How a small binder meets a DUF4406 domain: questions and answers

The target is a DUF4406 domain-containing protein from Lachnospiraceae, and the sequence used here may be only one domain of it. The binder is a minibinder of 87 residues.

Target sequence: MTNTTDRKYRPLVYICSPYSGDTEANIKKARDFCRFALDQGQIPLAPHLMFPQFMTDADPAERELAIFMDIVLMGKCSEVWVLNERISEGMEIEIAKAKQRRQKVRYFNGSYEEVEQA

Starting binder sequence: MVKLYVDPDASAIKGRLEELARELESRLKNETITIGVTKFRKSWVVDVEREGQILALAVLKDVSLEEVYREVERIARSVVEDLEKEQ

Predicted starting complex, target first:
């Protein structure tokens, strides 16, 4: 029996992790990081798992638009969670904007231990 | 209105950015934009934003603060010019 009257609030968190390059490995890492956030009581938002299904990085205009859309969605999240391994240029932009907006940014290593900004 | 975010590492150009902001603010009627200069690791992210949306953005690597200022000035003037046409 599901306890619907006791459902706890889940904050919306933005998942900042790489996509381009080794795309298959990066998608798997993003999915695993989303699962970690879910297990930690959050609603993970990872647009780089969604937008590539109908947008392409091969078109620079579409890549730029996707980054701008990611930043809009990130602004609606309570926190930004960064997979602190290899920081891509897209991640640098997102982290910089989060810092500018004074959003809480948390960094996690590959074992999902929270760490300080590298 | 022209708001500024200036990374602590860009303090040397903050005064110049404030002068630029005052100049650009005089050209805007009912618009509020935010000019951002942000450092992350070895990269500078410079941008102009209005109402939560990026109007212009550039990423600079291995550049001097003078180069950072010039790029911010370029994108900010371009954005303000475009906004003036809408007024």
């Amino acid at each position: 029996m599901t306890n619907t009257t006791d459902r706890k609030y889940r904050p919306l968190v933005y998942i900042c992790s790489p996509y381009s390059g080794d795309t298959e490995a990066n998608i798997k890492k993003a999915r695993d990081f989303c699962r970690f956030a879910l297990d930690q009581g959050q609603i993970p938002l990872a647009p780089h798992l969604m937008f590539p299904q109908f947008m392409t990085d091969a078109d620079p205009a579409e890549r730029e638009l996707a980054i701008f859309m990611d930043i809009v969605l990130m602004g609606k999240c309570s926190e930004v969670w960064v997979l602190n391994e290899r920081i891509s240029e897209g991640m640098e932009i997102e982290i910089a904007k989060a810092k500018q907006r004074r959003q809480k940014v948390r960094y996690f290593n590959g074992s999902y231990e929270e760490v300080e900004q590298a | 209105m022209v708001k500024l975010y200036v990374d602590p590492d860009a303090s040397a150009i903050k005064g110049r950015l404030e002068e630029l902001a005052r100049e650009l603010e005089s050209r805007l009627k009912n618009e509020t934009i935010t000019i951002g200069v942000t450092k992350f690791r070895k990269s500078w992210v410079v941008d102009v934003e209005r109402e939560g949306q990026i109007l212009a953005l550039a990423v600079l690597k291995d550049v001097s603060l003078e180069e950072v200022y010039r790029e911010v000035e370029r994108i900010a003037r371009s954005v303000v010019e475009d906004l003036e046409k809408e007024q």

The starting design faces the target with a set of strands and nearby loops. On strand 1, the binder's Tyr5 packs against the target's Gln100. On strand 2, Thr38 and Phe40 lie over the target's Ala96, Ile87 and Glu92, among others, and Arg41 follows in a loop beside Ile87. Strand 3 is the polar stripe: the binder's Ser43 hydrogen-bonds to the target's Glu92, while Asp47 and Glu49 form salt bridges with its basic residues, Lys97 and Arg101. Strand 4 is greasier, with Ile54 on the target's Ile71 and both Leu57 and Val59 on its Ile93, before Lys61 pairs with Glu92.

All structures and outcomes here are computed, not measured, so real experiments could show different binding effects.

Each candidate below is compared with the current lead, which at the outset is the starting design. A candidate replaces the lead only if it is predicted to do better.

Q: If you have time, could you check for me whether S43Y gives the target a stronger partner than the current lead?

A: No, a much weaker one is predicted, so the lead stays. Ser43 sits on strand 3, where its small polar side chain hydrogen-bonds to the target's Glu92. With tyrosine there, the model finds no dependable placement for the binder. A likely reason is size: the bulky ring may not fit where serine did.

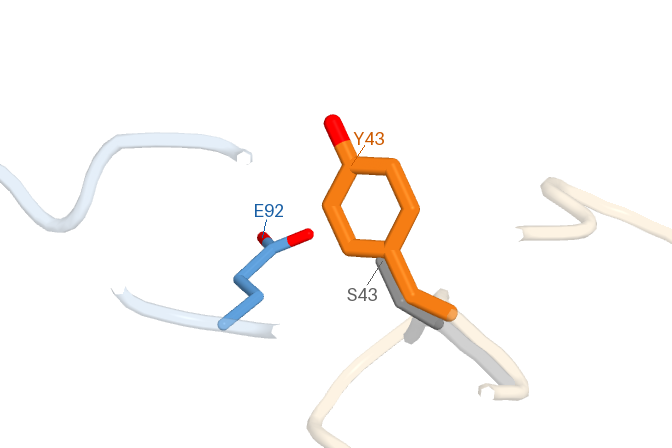
S43Y, with the old side chain in gray, the new one in orange and the target's Glu92 in blue, laid onto the earlier design's pose. Throughout, dashed lines are the polar contacts of just the one model drawn; only those that persist from model to model count as bonds in the text.

Q: Is the mutation set T38S + K39R + L57V deleterious to binding of the target?

A: Yes, it is predicted to be deleterious, and the lead is unchanged. On strand 2, Ser38 still packs on the target's Ala96 but loses Lys99, while position 39 has little contact before or after. On strand 4, Val57 keeps Leu57's place on Ile93. Serine and valine are each smaller than what they replace, which may thin the packing, but the mutations came together and none can be singled out.

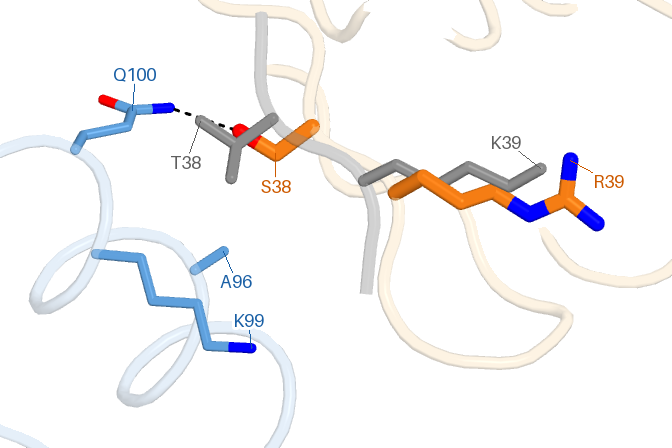
T38S and K39R beside the target's Ala96, Lys99 and Gln100.

Q: Does F40W + E49R + I54L bring about stronger binding than that of the current lead?

A: No, predicted binding weakens greatly, and the lead stays. Phe40 packs on the target's Ile87, Glu92, Ile95 and Gln117; Glu49 pairs with Lys97 and Arg101; Ile54 packs on Ile71 and Lys97. None of these contacts can be read with confidence in the candidate. E49R sets a positive charge before two others, a plausible source of repulsion, though the blame cannot be divided among the three mutations.

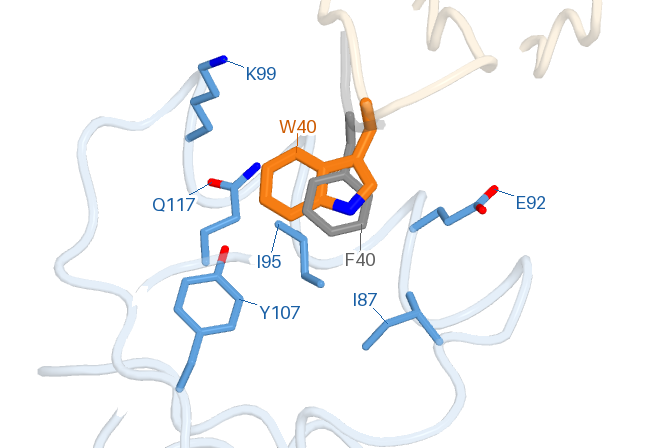
F40W near the target's Ile87, Glu92, Ile95 and Gln117, laid onto the earlier design's pose.

Q: Should I expect E49Y to boost binding?

A: No, expect a large decline, according to the model; the lead holds. Glu49, on strand 3, forms salt bridges with the target's Lys97 and Arg101. Tyrosine carries no negative charge to offer them, which probably matters here, and the predicted pose is no longer reliable.

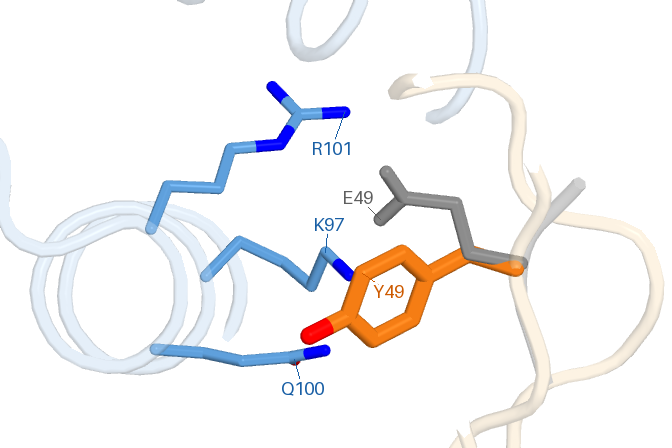
E49Y beside the target's Lys97, Gln100 and Arg101, laid onto the earlier design's pose.

Q: Could you please describe how the I54G variant fares against the target compared with the current lead?

A: It fares far worse in the prediction, and the lead remains. Ile54, on strand 4, packs on the target's Ile71 and on Lys97. Glycine has no side chain with which to cover them, and that loss of greasy surface may be why the model cannot settle the complex.

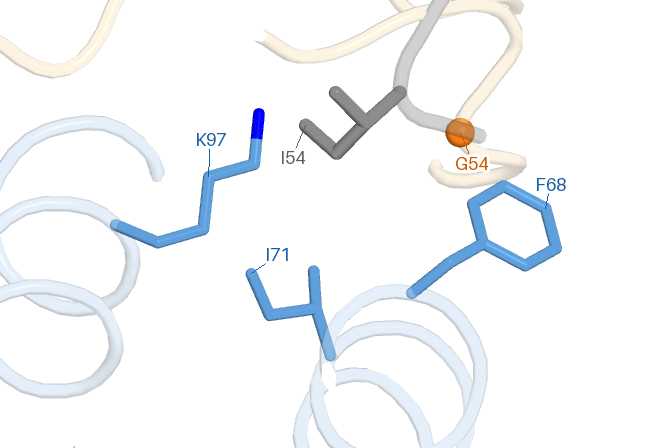
I54G beside the target's Phe68, Ile71 and Lys97.

Q: Does R41G make the binder–target association less stable?

A: Yes, the association is predicted to become much less stable, and the lead is kept. Arg41 lies in the loop after strand 2 and packs on the target's Ile87. Glycine removes the whole side chain, so that packing is probably missed. Still, one modest contact hardly accounts for so large a drop.

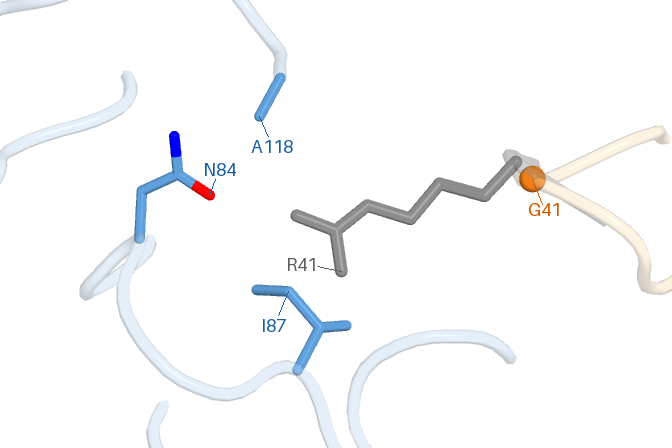
R41G near the target's Asn84, Ile87 and Ala118, laid onto the earlier design's pose.

Q: If you have time, could you check for me whether F40R gives the target a stronger partner than the current lead?

A: No, a far weaker one is predicted, and the lead stands. Phe40 brings an aromatic, greasy face to the target's Ile87 and Ile95 as well as to Glu92 and Gln117. Arginine could in principle attract Glu92, but its charge is a poor match for the isoleucines, which may outweigh that. The model gives no trustworthy arrangement.

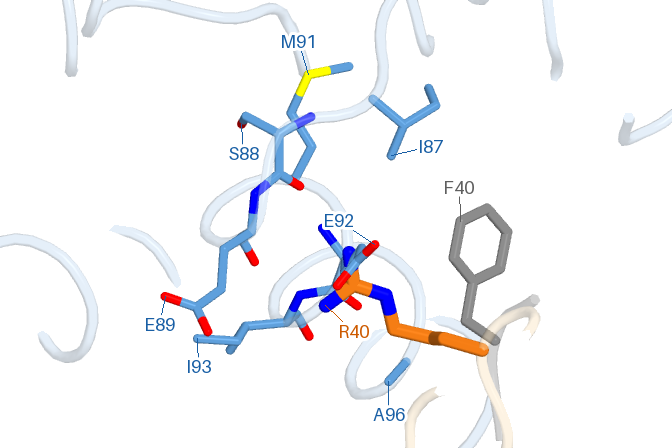
F40R near the target's Ile87, Glu92, Ile93 and Ala96, laid onto the earlier design's pose.

Q: Is D7E deleterious to binding of the target?

A: Yes, strongly deleterious by prediction, so the lead does not change. Asp7, in a loop, makes a salt bridge with the target's Lys99. Glutamate has the same charge and is only slightly longer, so charge cannot be the explanation. The extra length might disturb the fit, but the contacts do not really account for the size of the loss.

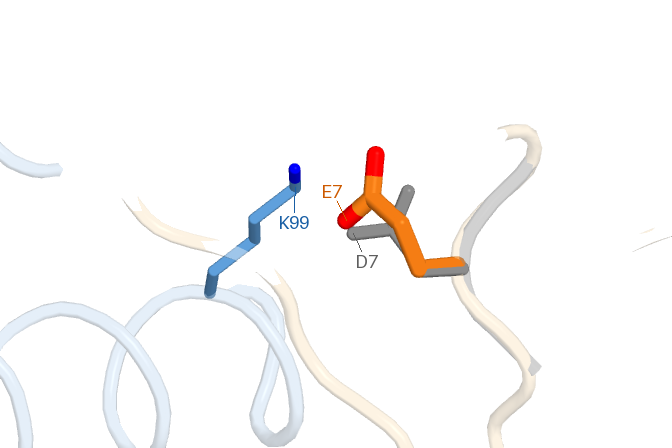
D7E beside the target's Lys99, laid onto the earlier design's pose.

Q: Does F40R + R41I + D47E bring about stronger binding than that of the current lead?

A: No, predicted binding weakens greatly, and the lead stays put. In the lead, Phe40 and Arg41 both pack on the target's Ile87, and Asp47 forms a salt bridge with Lys97. The candidate's interface is too uncertain to compare contact by contact. F40R is predicted to be just as damaging by itself, so it may be enough to explain the result; what R41I and D47E add cannot be told.

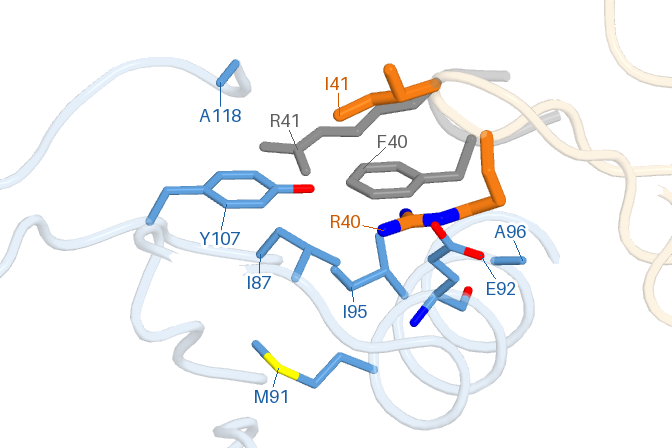
F40R and R41I near the target's Ile87, Glu92, Ile95 and Ala118, laid onto the earlier design's pose.

Q: Should I expect E49Q to boost binding?

A: No, expect a steep decline, the model suggests; the lead is retained. Glutamine is close to glutamate in size and still polar, but it is neutral. What goes missing is the negative charge facing the target's Lys97 and Arg101, and the likely inference is that this charge, not just polarity, is needed. Again no clear pose emerges.

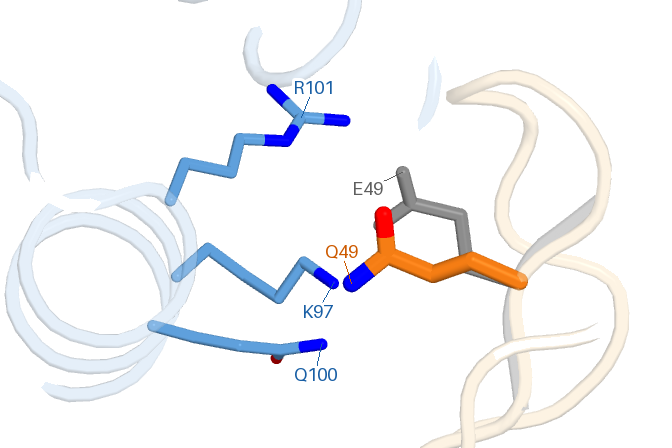
E49Q beside the target's Lys97, Gln100 and Arg101, laid onto the earlier design's pose.

Q: Could you please describe how the Y5I + K39R + V45L variant fares against the target compared with the current lead?

A: It fares worse in the prediction, and the lead survives. The binder shifts on the target. Ile5 still packs on Gln100, but Leu45 on strand 3 moves from Ala96 to Lys97. Arg41 gains a hydrogen bond to the backbone of the target's Ile87, while Ser43 loses its bond to Glu92. With gains and losses mixed, the contacts do not show which mutation is at fault.

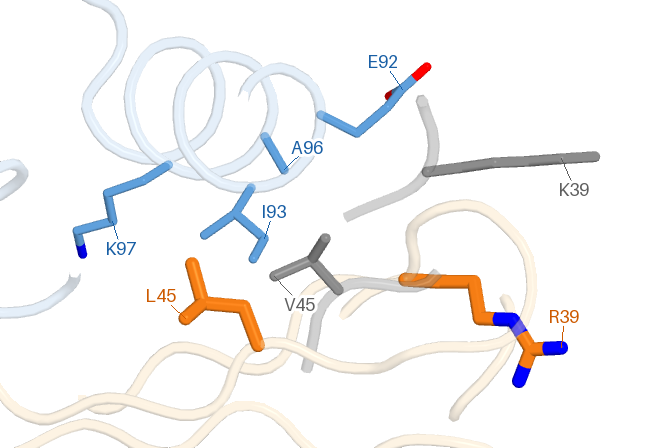
V45L and K39R near the target's Glu92, Ile93, Ala96 and Lys97.

Q: Does L57I make the binder–target association less stable?

A: No, predicted stability is about the same, and with no gain the lead is left as it is. Leu57, on strand 4, packs on the target's Ile93, and so does isoleucine. The two side chains are alike in size and greasiness, which fits the flat result, although Arg41 no longer packs on Ile87.

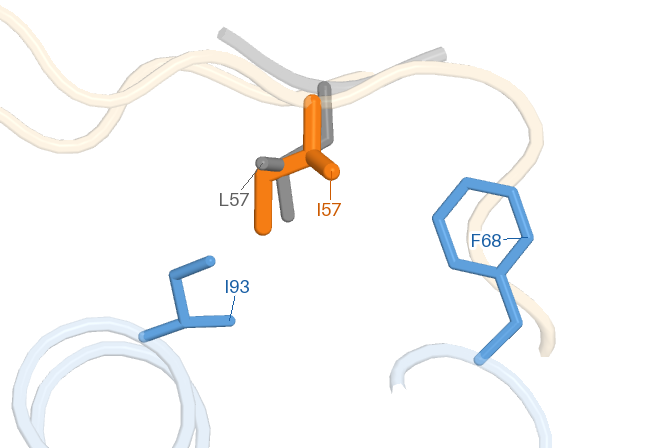
L57I beside the target's Phe68 and Ile93.

Q: If you have time, could you check for me whether F40I gives the target a stronger partner than the current lead?

A: Yes, a much stronger partner is predicted, and this candidate becomes the current lead. Ile40 is still greasy but smaller than phenylalanine, and it packs on the target's Glu92 and Ile93. The binder resettles: Ser43 loses its hydrogen bond to Glu92, but Arg41 now hydrogen-bonds to the backbone of Ile87 and packs on Ser88 and Glu89. The smaller side chain may be what allows this closer engagement by Arg41.

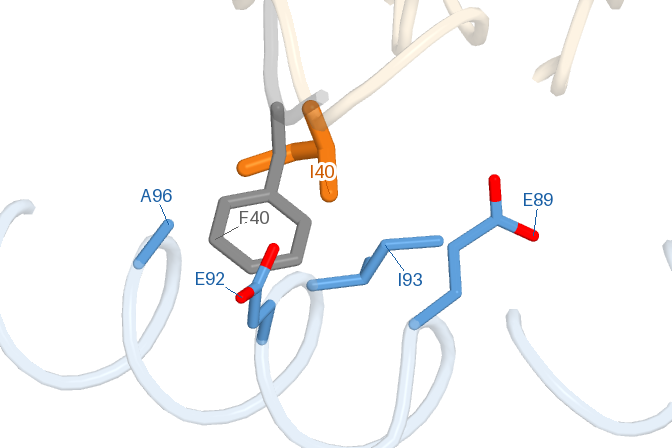
F40I near the target's Glu89, Glu92, Ile93 and Ala96, with the old binder laid onto the new pose.

Q: Is R41W deleterious to binding of the target?

A: Yes, deleterious by prediction, so the lead with Ile40 stays. Here Arg41 hydrogen-bonds to the backbone of the target's Ile87 and forms a salt bridge with Glu92, besides packing on Ser88, Glu89 and Glu92. Tryptophan keeps the packing but loses the hydrogen bond and the salt bridge. It has no positive charge for this acidic patch, which probably explains the drop.

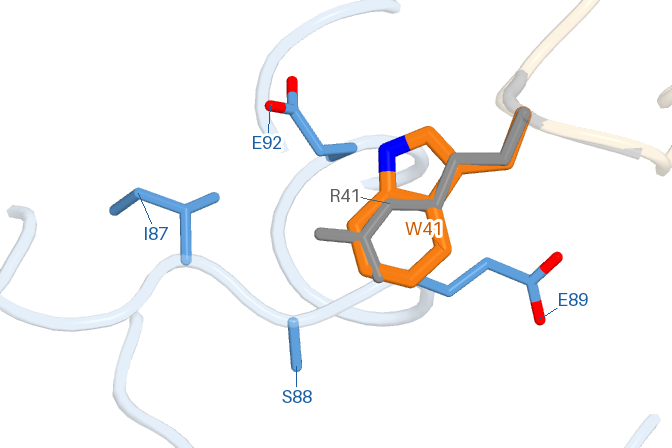
R41W near the target's Ile87, Ser88, Glu89 and Glu92.

Q: Does G52Q bring about stronger binding than that of the current lead?

A: No; predicted binding matches the lead, which is therefore kept. Gly52, in a loop, has only slight contact with the target's Arg101. Glutamine packs on Arg101 and hydrogen-bonds with it, through its own backbone and also from its side chain to Arg101's backbone. Those additions bring no predicted benefit, and the contacts do not say why.

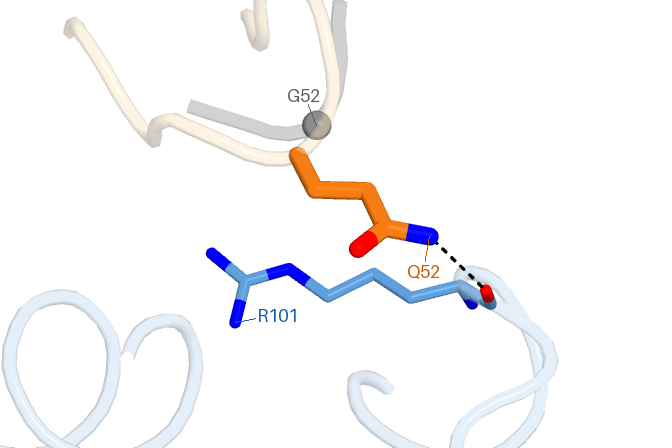
G52Q beside the target's Arg101.

Q: Should I expect Y5Q + I40A + L57F to boost binding?

A: No, expect a large decline, as modelled; the lead is unchanged. Gln5 keeps its packing on the target's Gln100 and adds a backbone hydrogen bond, and Phe57 reaches Ile71 as well as Ile67 and Phe68. Ala40, though, keeps Ile93 and loses Glu92, and Arg41 lets go of Ile87's backbone, Ser88 and Glu89. Alanine may be too small to hold this region in place, but the three mutations are not separated.

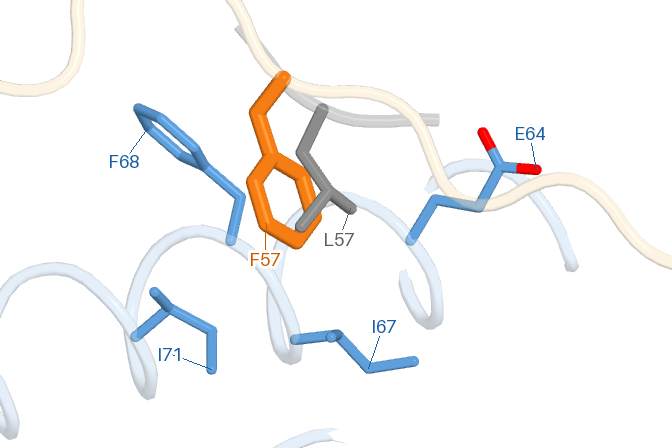
L57F near the target's Glu64, Ile67, Phe68 and Ile71.

Q: Could you please describe how the Y5F + I54F + V59I variant fares against the target compared with the current lead?

A: It fares better in the prediction, and it becomes the current lead. Phe5 still packs on the target's Gln100, though Thr38 loses a hydrogen bond to that residue. Phe54 stays on Phe68, Ile71 and Val72. Ile59 keeps its backbone hydrogen bond to Glu64 and adds packing on Glu64, Ile67 and Ile93. More greasy surface on strand 4 is a reasonable explanation, but the credit belongs to the set.

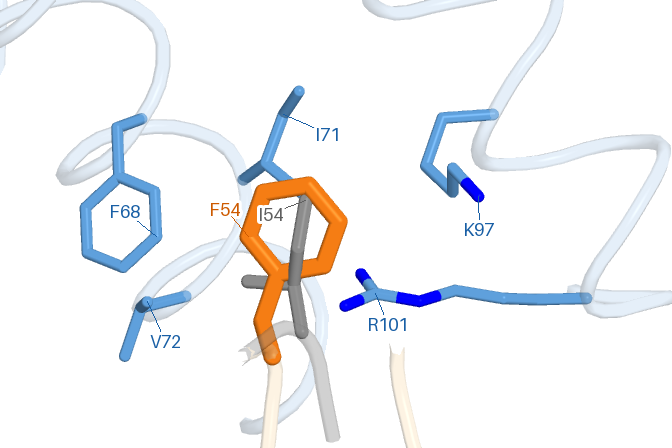
I54F near the target's Phe68, Ile71, Val72 and Lys97.

The best design overall is therefore the starting binder with F40I, Y5F, I54F and V59I, predicted to bind far better than the start.

Final binder sequence: MVKLFVDPDASAIKGRLEELARELESRLKNETITIGVTKIRKSWVVDVEREGQFLALAILKDVSLEEVYREVERIARSVVEDLEKEQ

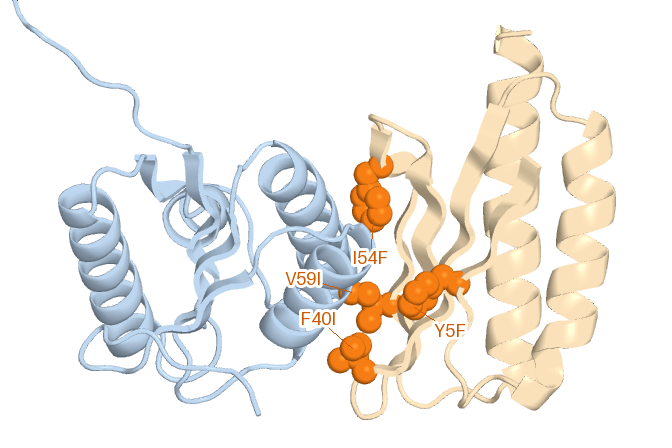
The whole final complex, with the target in pale blue, the binder in pale orange and the side chains that differ from the start as orange spheres.

What does this target want from a binder? The predictions favor matching three kinds of surface. Against the basic pair Lys97 and Arg101, they favor a glutamate at position 49: tyrosine and the neutral glutamine each do far worse alone. Asp47 also pairs with Lys97, but its only replacement came in a group, so its own weight is unknown.

Against the acidic patch at Glu89 and Glu92, they favor arginine at position 41, since glycine and tryptophan both lose ground. Lys61 and the small Ser43 contact Glu89 in the final model; Lys61 was never varied, and a bulky tyrosine at 43 is best avoided.

Against the greasy surface of Ile67, Phe68, Ile71, Val72 and Ile93, they favor medium to large greasy side chains on strand 4. Position 54 should not be glycine; phenylalanine there and isoleucine at 59 look promising, though they were tested only together. Leucine and isoleucine serve about equally at 57. At position 40, isoleucine is favored over phenylalanine, and arginine is to be avoided.

Finally, extra contacts are not a gain in themselves, as position 52 shows, and a mutation that preserves charge can still be costly, as position 7 shows in the starting design.